# Substitutions in an antibody Fv against a response regulatory domain-containing protein

The target was a response regulatory domain-containing protein from Spirochaetota.

Target sequence: MTKSYLYRKILIIEDDEIFLKPLVKFLTTNQFQVNIANNALTGIDLQDNIKFDIIITDLRMEGMSGAEAITKISAKYPDSKIIVVSGFVKEDEEFKQIKNNTQVCAVYEKPVDFNELLDKIKESL

Starting Fv, with VH and VL each numbered sequentially: VH: EVQLVESGGGLVQPGGSLRLSCAASGFTYGFPDMHWVRQAPGKGLEWVAYINPGDGRTYYADSVKGRFTISADTSKNTAYLQMNSLRAEDTAVYYCARLTTFIPPNPEDLHYWGQGTLVTVSS VL: DIQMTQSPSSLSASVGDRVTITCRASQSISYNLAWYQQKPGKAPKLLIYSIDFLASGVPSRFSGSRSGTDFTLTISSLQPEDFATYYCQQNLKRPYTFGQGTKVEIK

Backbone model:
Amino acid sequence: MTKSYLYRKILIIEDDEIFLKPLVKFLTTNQFQVNIANNALTGIDLQDNIKFDIIITDLRMEGMSGAEAITKISAKYPDSKIIVVSGFVKEDEEFKQIKNNTQVCAVYEKPVDFNELLDKIKESL
Amino acid sequence: EVQLVESGGGLVQPGGSLRLSCAASGFTYGFPDMHWVRQAPGKGLEWVAYINPGDGRTYYADSVKGRFTISADTSKNTAYLQMNSLRAEDTAVYYCARLTTFIPPNPEDLHYWGQGTLVTVSS
Amino acid sequence: DIQMTQSPSSLSASVGDRVTITCRASQSISYNLAWYQQKPGKAPKLLIYSIDFLASGVPSRFSGSRSGTDFTLTISSLQPEDFATYYCQQNLKRPYTFGQGTKVEIK
Repeated sequence: MTKSYLYRKILIIEDDEIFLKPLVKFLTTNQFQVNIANNALTGIDLQDNIKFDIIITDLRMEGMSGAEAITKISAKYPDSKIIVVSGFVKEDEEFKQIKNNTQVCAVYEKPVDFNELLDKIKESL
Repeated sequence: EVQLVESGGGLVQPGGSLRLSCAASGFTYGFPDMHWVRQAPGKGLEWVAYINPGDGRTYYADSVKGRFTISADTSKNTAYLQMNSLRAEDTAVYYCARLTTFIPPNPEDLHYWGQGTLVTVSS
Repeated sequence: DIQMTQSPSSLSASVGDRVTITCRASQSISYNLAWYQQKPGKAPKLLIYSIDFLASGVPSRFSGSRSGTDFTLTISSLQPEDFATYYCQQNLKRPYTFGQGTKVEIK
């Protein structure tokens, strides 16, 4: 990949450090700027001060569900692009909310191939 | 090499005004968002103001709101802090800085501080 | 505003000592915590960002950790060049507040 995405802004909302830390390293190696939050409320607080190009979020987190966070994020910044990465995906009310949100560009189950995730990020920019 | 150079400090009477400059050079990706942080003699660090030169958004600490104005001239890669209605408690070394809120691709792009410029507000 | 309460305000230590400095946030700040070192007459220098990422050129004897809203800077074996004042800072919400500082002095 020769195209530069230097300093494109990504927010990761994730409470599992085993998944989070390698993802941060992968994205920064690929020339993105990364902010991280371990819960939805602080992720939303960051968004109040910074417009992110891509938001990568889990469905399940302490404090506020990922689905509720996606709803609040999409209402505040209609042109934000959201990628969901979750340990499981099942038919429930949370999944139905996510499926209907036009700002959600992809939904992945963990484990996810980071190169596949990167391709989706570049596609969405 | 990234450099931030403050200037414009000096002695001023209470109620007076002073304008600080922060000249930035060596940035790869344009003029970055900039912060002013001050430190009163023998005291700790206090965040003062912020500007995003790209969209012009500004934020101020309550202690200076209404009295200080931050601005930027992107053609000169320079940020300014206009300080009006100065008070004795504004006496401090004023630093301009890039303060990271991100984990950047290159650790060398994290943050930079200038050398500081002293402002003394005294009768 | 998010308050950052730093302790102790000063400490005396010998070369080789393990030093621990604590900073408590008045609310959750997630990963938005940095540590700075400042020597007299100099600008602050970033040591650690996002709780536990070492800035470029910072020795591995420095480390950071979190327990809830309590954050810790640890120097595993104090060196002569580590005598300085240390500040924590939150950068989640403006104003980006600093702790009041911890002065580390030679015993």

All structures and binding effects described here are model predictions, and none was measured in an experiment.

1. With VH Phe102→Leu in CDR-H3, binding was predicted to improve. The phenylalanine had lain against target Lys9, Gln33, Val34, Asn35, Ile50 and Phe52. Leucine kept Lys9, Gln33 and Ile50 and made a backbone hydrogen bond to target Asn35, which the neighbouring VH Thr101 also bonded. The smaller side chain may have let the loop settle better against the target's strand. This variant became the parent.

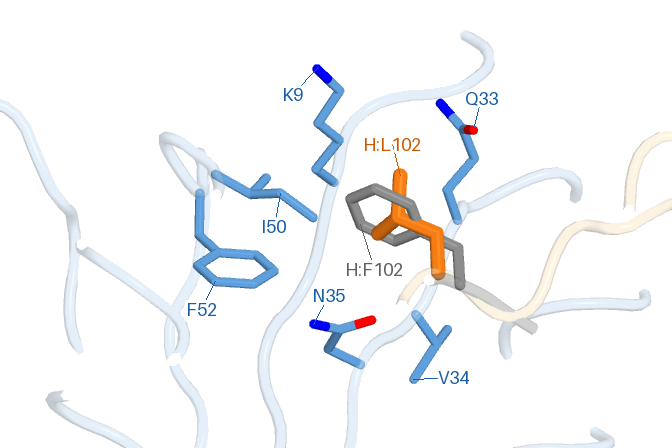
VH Phe102→Leu, with the old side chain gray, the new one orange, and target Lys9, Gln33, Val34, Asn35, Ile50 and Phe52 blue. Dashes in these pictures mark polar contacts in a single prediction; only those that persist from model to model count as bonds in the text.

2. According to the prediction, the variant with VH Tyr29→Phe, VH Thr101→Ser and VL Arg94→Lys bound better than the parent. In CDR-H1, the ring at VH 29 shifted from target Tyr7 and Gln33 to Leu6 and Tyr7, while VH Ser101 preserved the hydrogen bond to target Asn35. In CDR-L3, VL Lys94 replaced arginine's hydrogen bond to target Asn49 with a salt bridge to Asp48. No single substitution could be credited, and all three were carried forward.

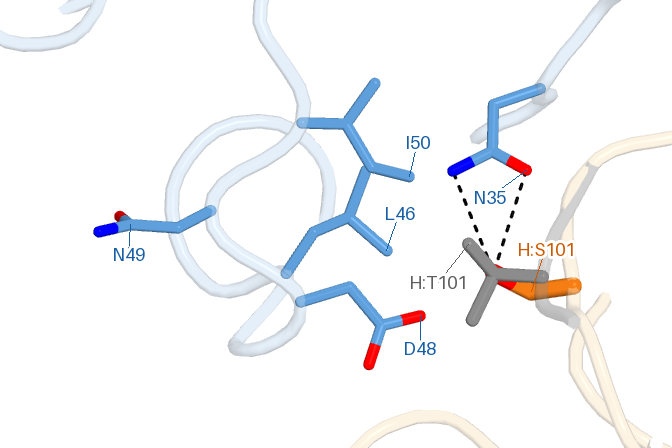
VH Thr101→Ser, shown with target Asn35, Leu46, Asp48, Asn49 and Ile50.

3. The bottom line on VH Leu102→Phe was poorer predicted binding. Restoring the ring recovered contact with target Ile50 and Phe52 but lost the backbone hydrogen bond to Asn35. As in the first variant, touching more of the target did not make phenylalanine the better residue, perhaps because its bulk shifted the backbone. Leucine stayed.

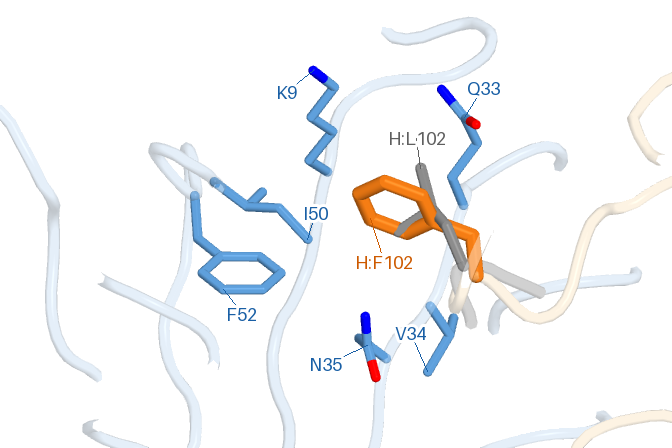
VH Leu102→Phe beside target Lys9, Gln33, Val34, Asn35, Ile50 and Phe52.

4. After VH Pro105→Ser and VL Leu92→Pro, predicted binding was greatly reduced. The CDR-H3 proline had rested against target Gln31 and Phe32, whereas serine reached only Gln31. VL Pro92 sat against target Thr42 and Leu46, which leucine had only grazed, and its backbone bonded to Asn49. Because proline restricts the backbone, removing one and adding another could have disturbed either loop. The parent was kept.

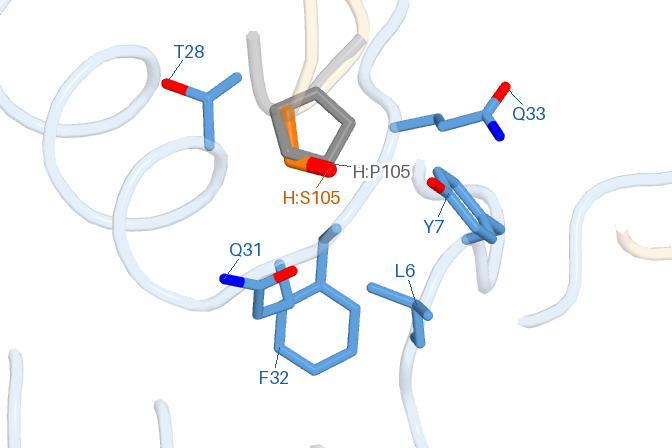
VH Pro105→Ser near target Leu6, Tyr7, Thr28, Gln31, Phe32 and Gln33.

5. Introducing VH Phe29→Thr and VL Lys93→His left predicted affinity about the same. Threonine gave up the ring's packing against target Leu6 and Tyr7. Histidine, in CDR-L3, exchanged lysine's salt bridge with target Asp45 for hydrogen bonds to the same residue. Either both positions were tolerant or the effects cancelled, and neither substitution was retained.

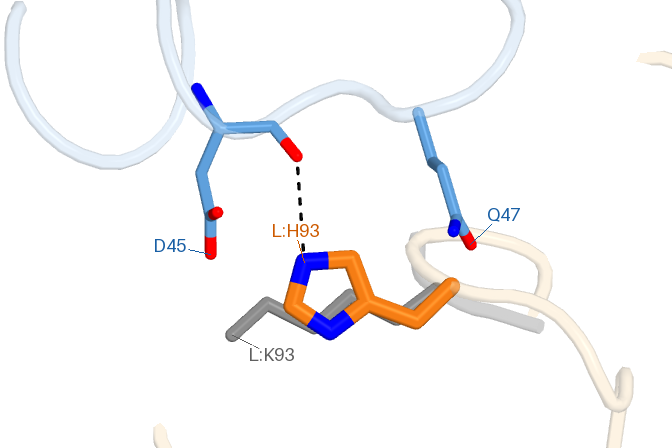
VL Lys93→His with target Asp45 and Gln47.

6. When VH Arg57→Lys, VL Ser30→Leu and VL Leu92→Ile were introduced, binding was predicted to weaken sharply. In CDR-L1, the serine had hydrogen-bonded to the side chain and backbone of target Asn38; leucine, having no hydroxyl, simply leaned on Ala37. In CDR-H2, lysine lost arginine's bonds to the backbone of target Gln47 and Asp48, while VL Ile92 contacted target Leu46. Losing the Asn38 bonds was a plausible cause, though it was not isolated. The parent stood.

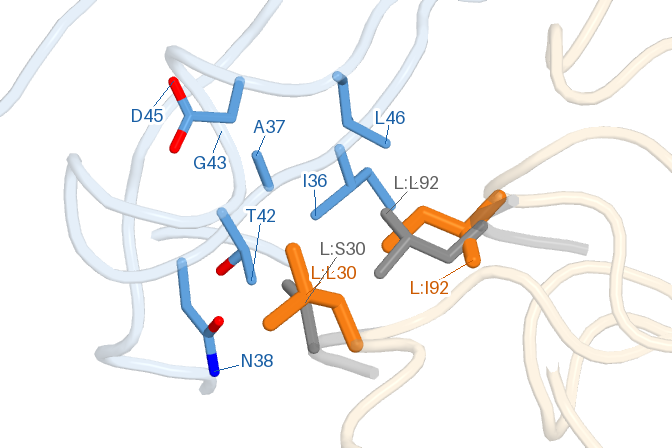
VL Ser30→Leu and VL Leu92→Ile among target Ile36, Ala37, Asn38, Thr42, Asp45 and Leu46.

7. The VH Leu102→Tyr variant was predicted to bind worse than the parent. Tyrosine retained only target Gln33, losing Lys9, Val34 and the backbone bond to Asn35, and VH Ser101 lost its bond to Asn35 too. Both aromatic residues had now fared worse than leucine, suggesting that this site suited a compact aliphatic side chain. Leucine was kept.

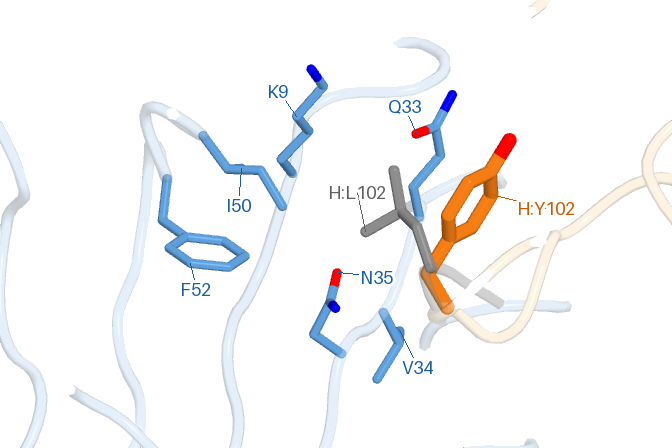
VH Leu102→Tyr beside target Lys9, Gln33, Val34, Asn35, Ile50 and Phe52.

8. For VH Ile103→Gln with VL Ser30→Asn, the verdict was poorer predicted binding. Glutamine kept the backbone-to-backbone hydrogen bond between CDR-H3 and target Val34, but put a polar amide near hydrophobic target Val24 and Ile36. VL Asn30 bonded to the backbone of target Ile36 and Asn38, without serine's bond to the Asn38 side chain. Either change might have been costly, and the variant was dropped.

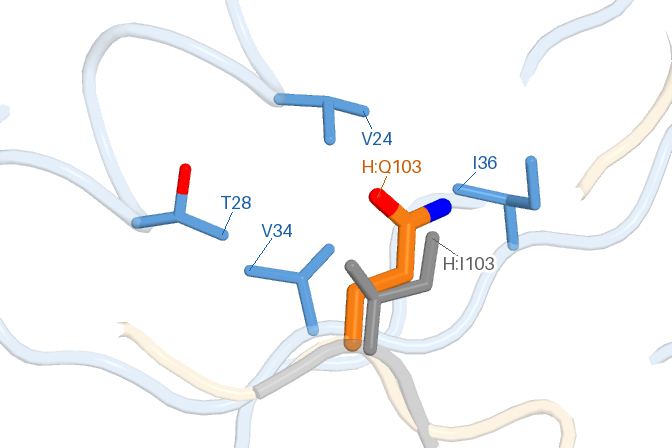
VH Ile103→Gln with target Val24, Thr28, Val34 and Ile36.

9. Following VH Pro104→Gln, VH Pro105→Tyr and VL Asp52→Leu, modelled binding was reduced. VH Gln104 gained contact with target Tyr7 and a hydrogen bond to Gln33, but VH Tyr105 left the proline's place at target Gln31 and Phe32. In CDR-L2, leucine removed an unfavourable approach to target Glu17 along with a salt bridge to Lys21. Losing that bridge, or the prolines' rigidity, may have outweighed the gains. The parent was unchanged.

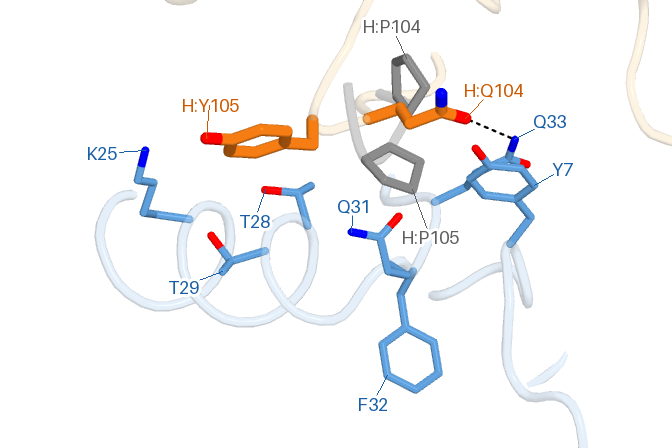
VH Pro104→Gln and VH Pro105→Tyr near target Tyr7, Lys25, Thr28, Thr29, Gln31, Phe32 and Gln33.

10. Introducing VH Tyr59→Ile and VH Pro105→Ile greatly lowered predicted affinity. In the parent, the CDR-H2 tyrosine had only brushed target Gln47, while the proline sat against target Gln31 and Phe32. The variant could not be placed on the target reliably, so its contacts offered no explanation, and it was discarded. Every replacement of VH Pro105 had accompanied a predicted loss, although always alongside other substitutions.

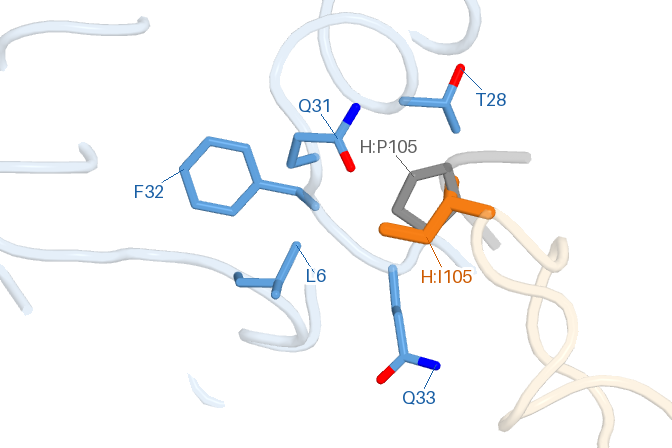
VH Pro105→Ile with target Leu6, Thr28, Gln31, Phe32 and Gln33.

11. With VH Pro32→Gly and VH Arg57→Lys, binding was predicted to improve. Neither residue at VH 32, in CDR-H1, made lasting contact with the target, and lysine again gave up arginine's bonds to the backbone of target Gln47 and Asp48. Elsewhere, VL Tyr31 gained a hydrogen bond to target Glu17 and VL Leu92 engaged Leu46 and Asn49, although VL Lys94 lost its bridge to Asp48. The benefit may therefore have been indirect, and VH Lys57 now seemed unlikely to explain variant 6 by itself. Both substitutions entered the parent.

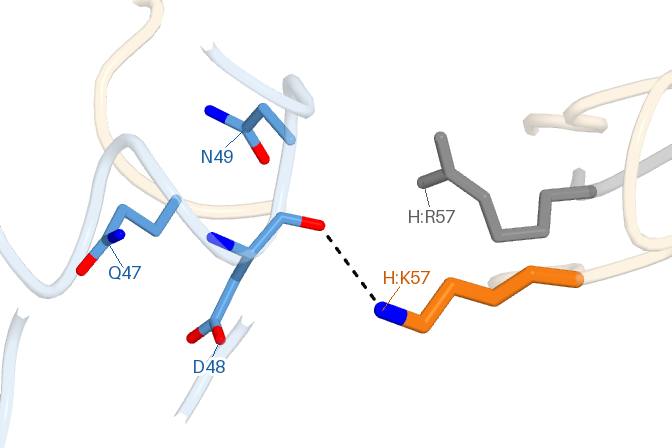
VH Arg57→Lys near target Gln47, Asp48 and Asn49.

12. According to the prediction, the variant with VH Gly54→Asp, VL Ala55→Gly and VL Asn91→Asp bound about as well as the parent. VH Asp54, in CDR-H2, came only into marginal contact with target Lys9, and VL 55, in CDR-L2, stayed clear of the target. VL 91, in CDR-L3, skimmed target Asn49 before and after. These peripheral substitutions were not adopted.

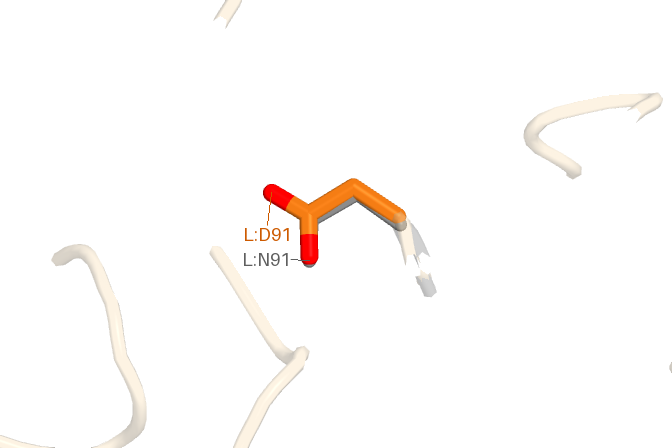
VL Asn91→Asp, with no target residue near enough to be drawn.

13. The result for VH Gly54→Asp with VL Ile51→Thr was essentially unaffected predicted binding. Neither position, in CDR-H2 and CDR-L2 respectively, held a steady contact with the target before or after. The more polar side chains probably had no partner to engage, and the parent was retained.

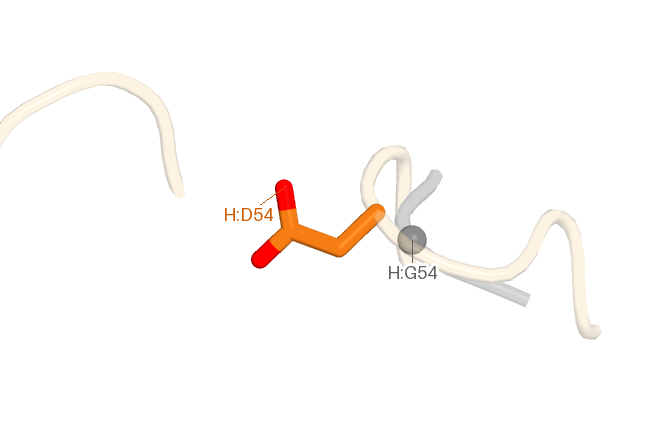
VH Gly54→Asp, with no target residue within drawing range.

14. After VL Asn91→Asp alone, predicted binding was reduced. Both residues made only glancing contact with target Asn49, so the contacts did not explain the loss. A new negative charge might have been unwelcome in a loop facing target Asp45 and Asp48, but variant 12 had carried it without a net penalty, leaving that explanation uncertain. Asparagine stayed.

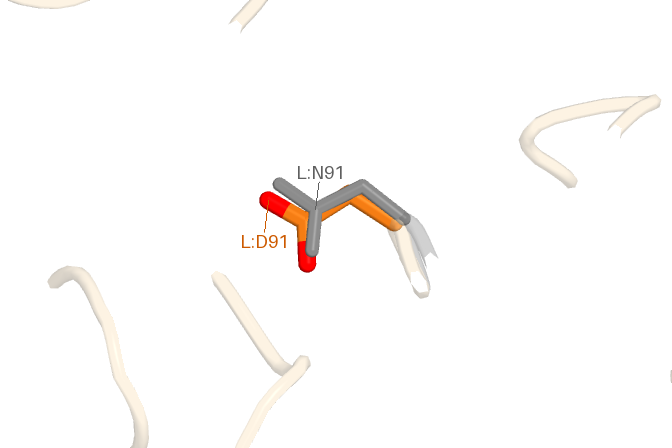
VL Asn91→Asp, with no target residue close enough to show.

15. Introducing VL Ala55→Gly alone kept predicted affinity about the same. Neither residue steadily touched the target, and although VH Ile103 gained contact with target Val24 and Val34, no advantage followed. As in variant 12, removing this methyl group appeared tolerable, but it was not carried forward.

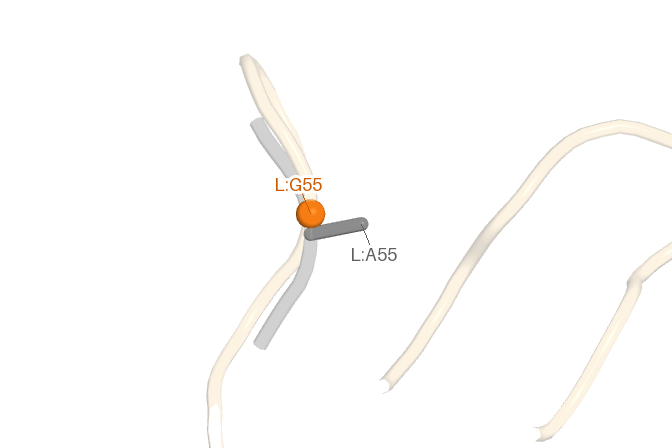
VL Ala55→Gly, with no target residue near enough to appear.

The best design overall was variant 11, which had a confidently modelled interface and was predicted to bind far better than the starting Fv. It carried VH Tyr29→Phe, Pro32→Gly, Arg57→Lys, Thr101→Ser and Phe102→Leu, together with VL Arg94→Lys.

Final sequence: VH: EVQLVESGGGLVQPGGSLRLSCAASGFTFGFGDMHWVRQAPGKGLEWVAYINPGDGKTYYADSVKGRFTISADTSKNTAYLQMNSLRAEDTAVYYCARLTSLIPPNPEDLHYWGQGTLVTVSS VL: DIQMTQSPSSLSASVGDRVTITCRASQSISYNLAWYQQKPGKAPKLLIYSIDFLASGVPSRFSGSRSGTDFTLTISSLQPEDFATYYCQQNLKKPYTFGQGTKVEIK

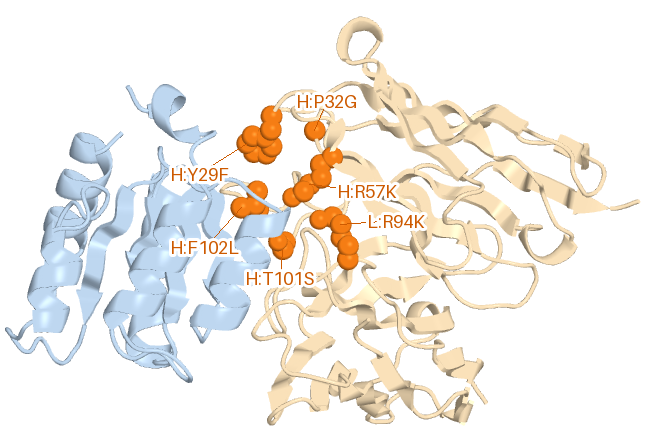
The whole final complex, with the target pale blue, the binder pale orange and the side chains that differ from the start as orange spheres.

Along the target's Gln33 to Ile36 strand, the predictions favoured a CDR-H3 with a small hydroxyl residue at VH 101 for Asn35, leucine at VH 102 against Lys9, Gln33 and Ile50, and isoleucine at VH 103 with its backbone paired to Val34. VH Pro105 covered target Gln31 and Phe32. The preference for leucine was the firmest lesson, because it was tested in isolation.

On the light chain, the favoured design offered VL Ser30 to target Asn38, VL Tyr31 to Glu17 and the hydrophobic surface at Leu20 and Ile36, and VL Leu92 to Thr42 and Leu46. Complementary charges paired VL Asp52 with target Lys21, VL Arg66 with Glu17 and VL Lys93 with Asp45, while VL Lys94 and Tyr96 bonded to target Asn49.

The predictions argued against aromatic residues at VH 102 and, less consistently, aspartate at VL 91. On the weaker evidence of combined substitutions, they also discouraged replacing VH Pro105, VL Ser30 or VL Leu92.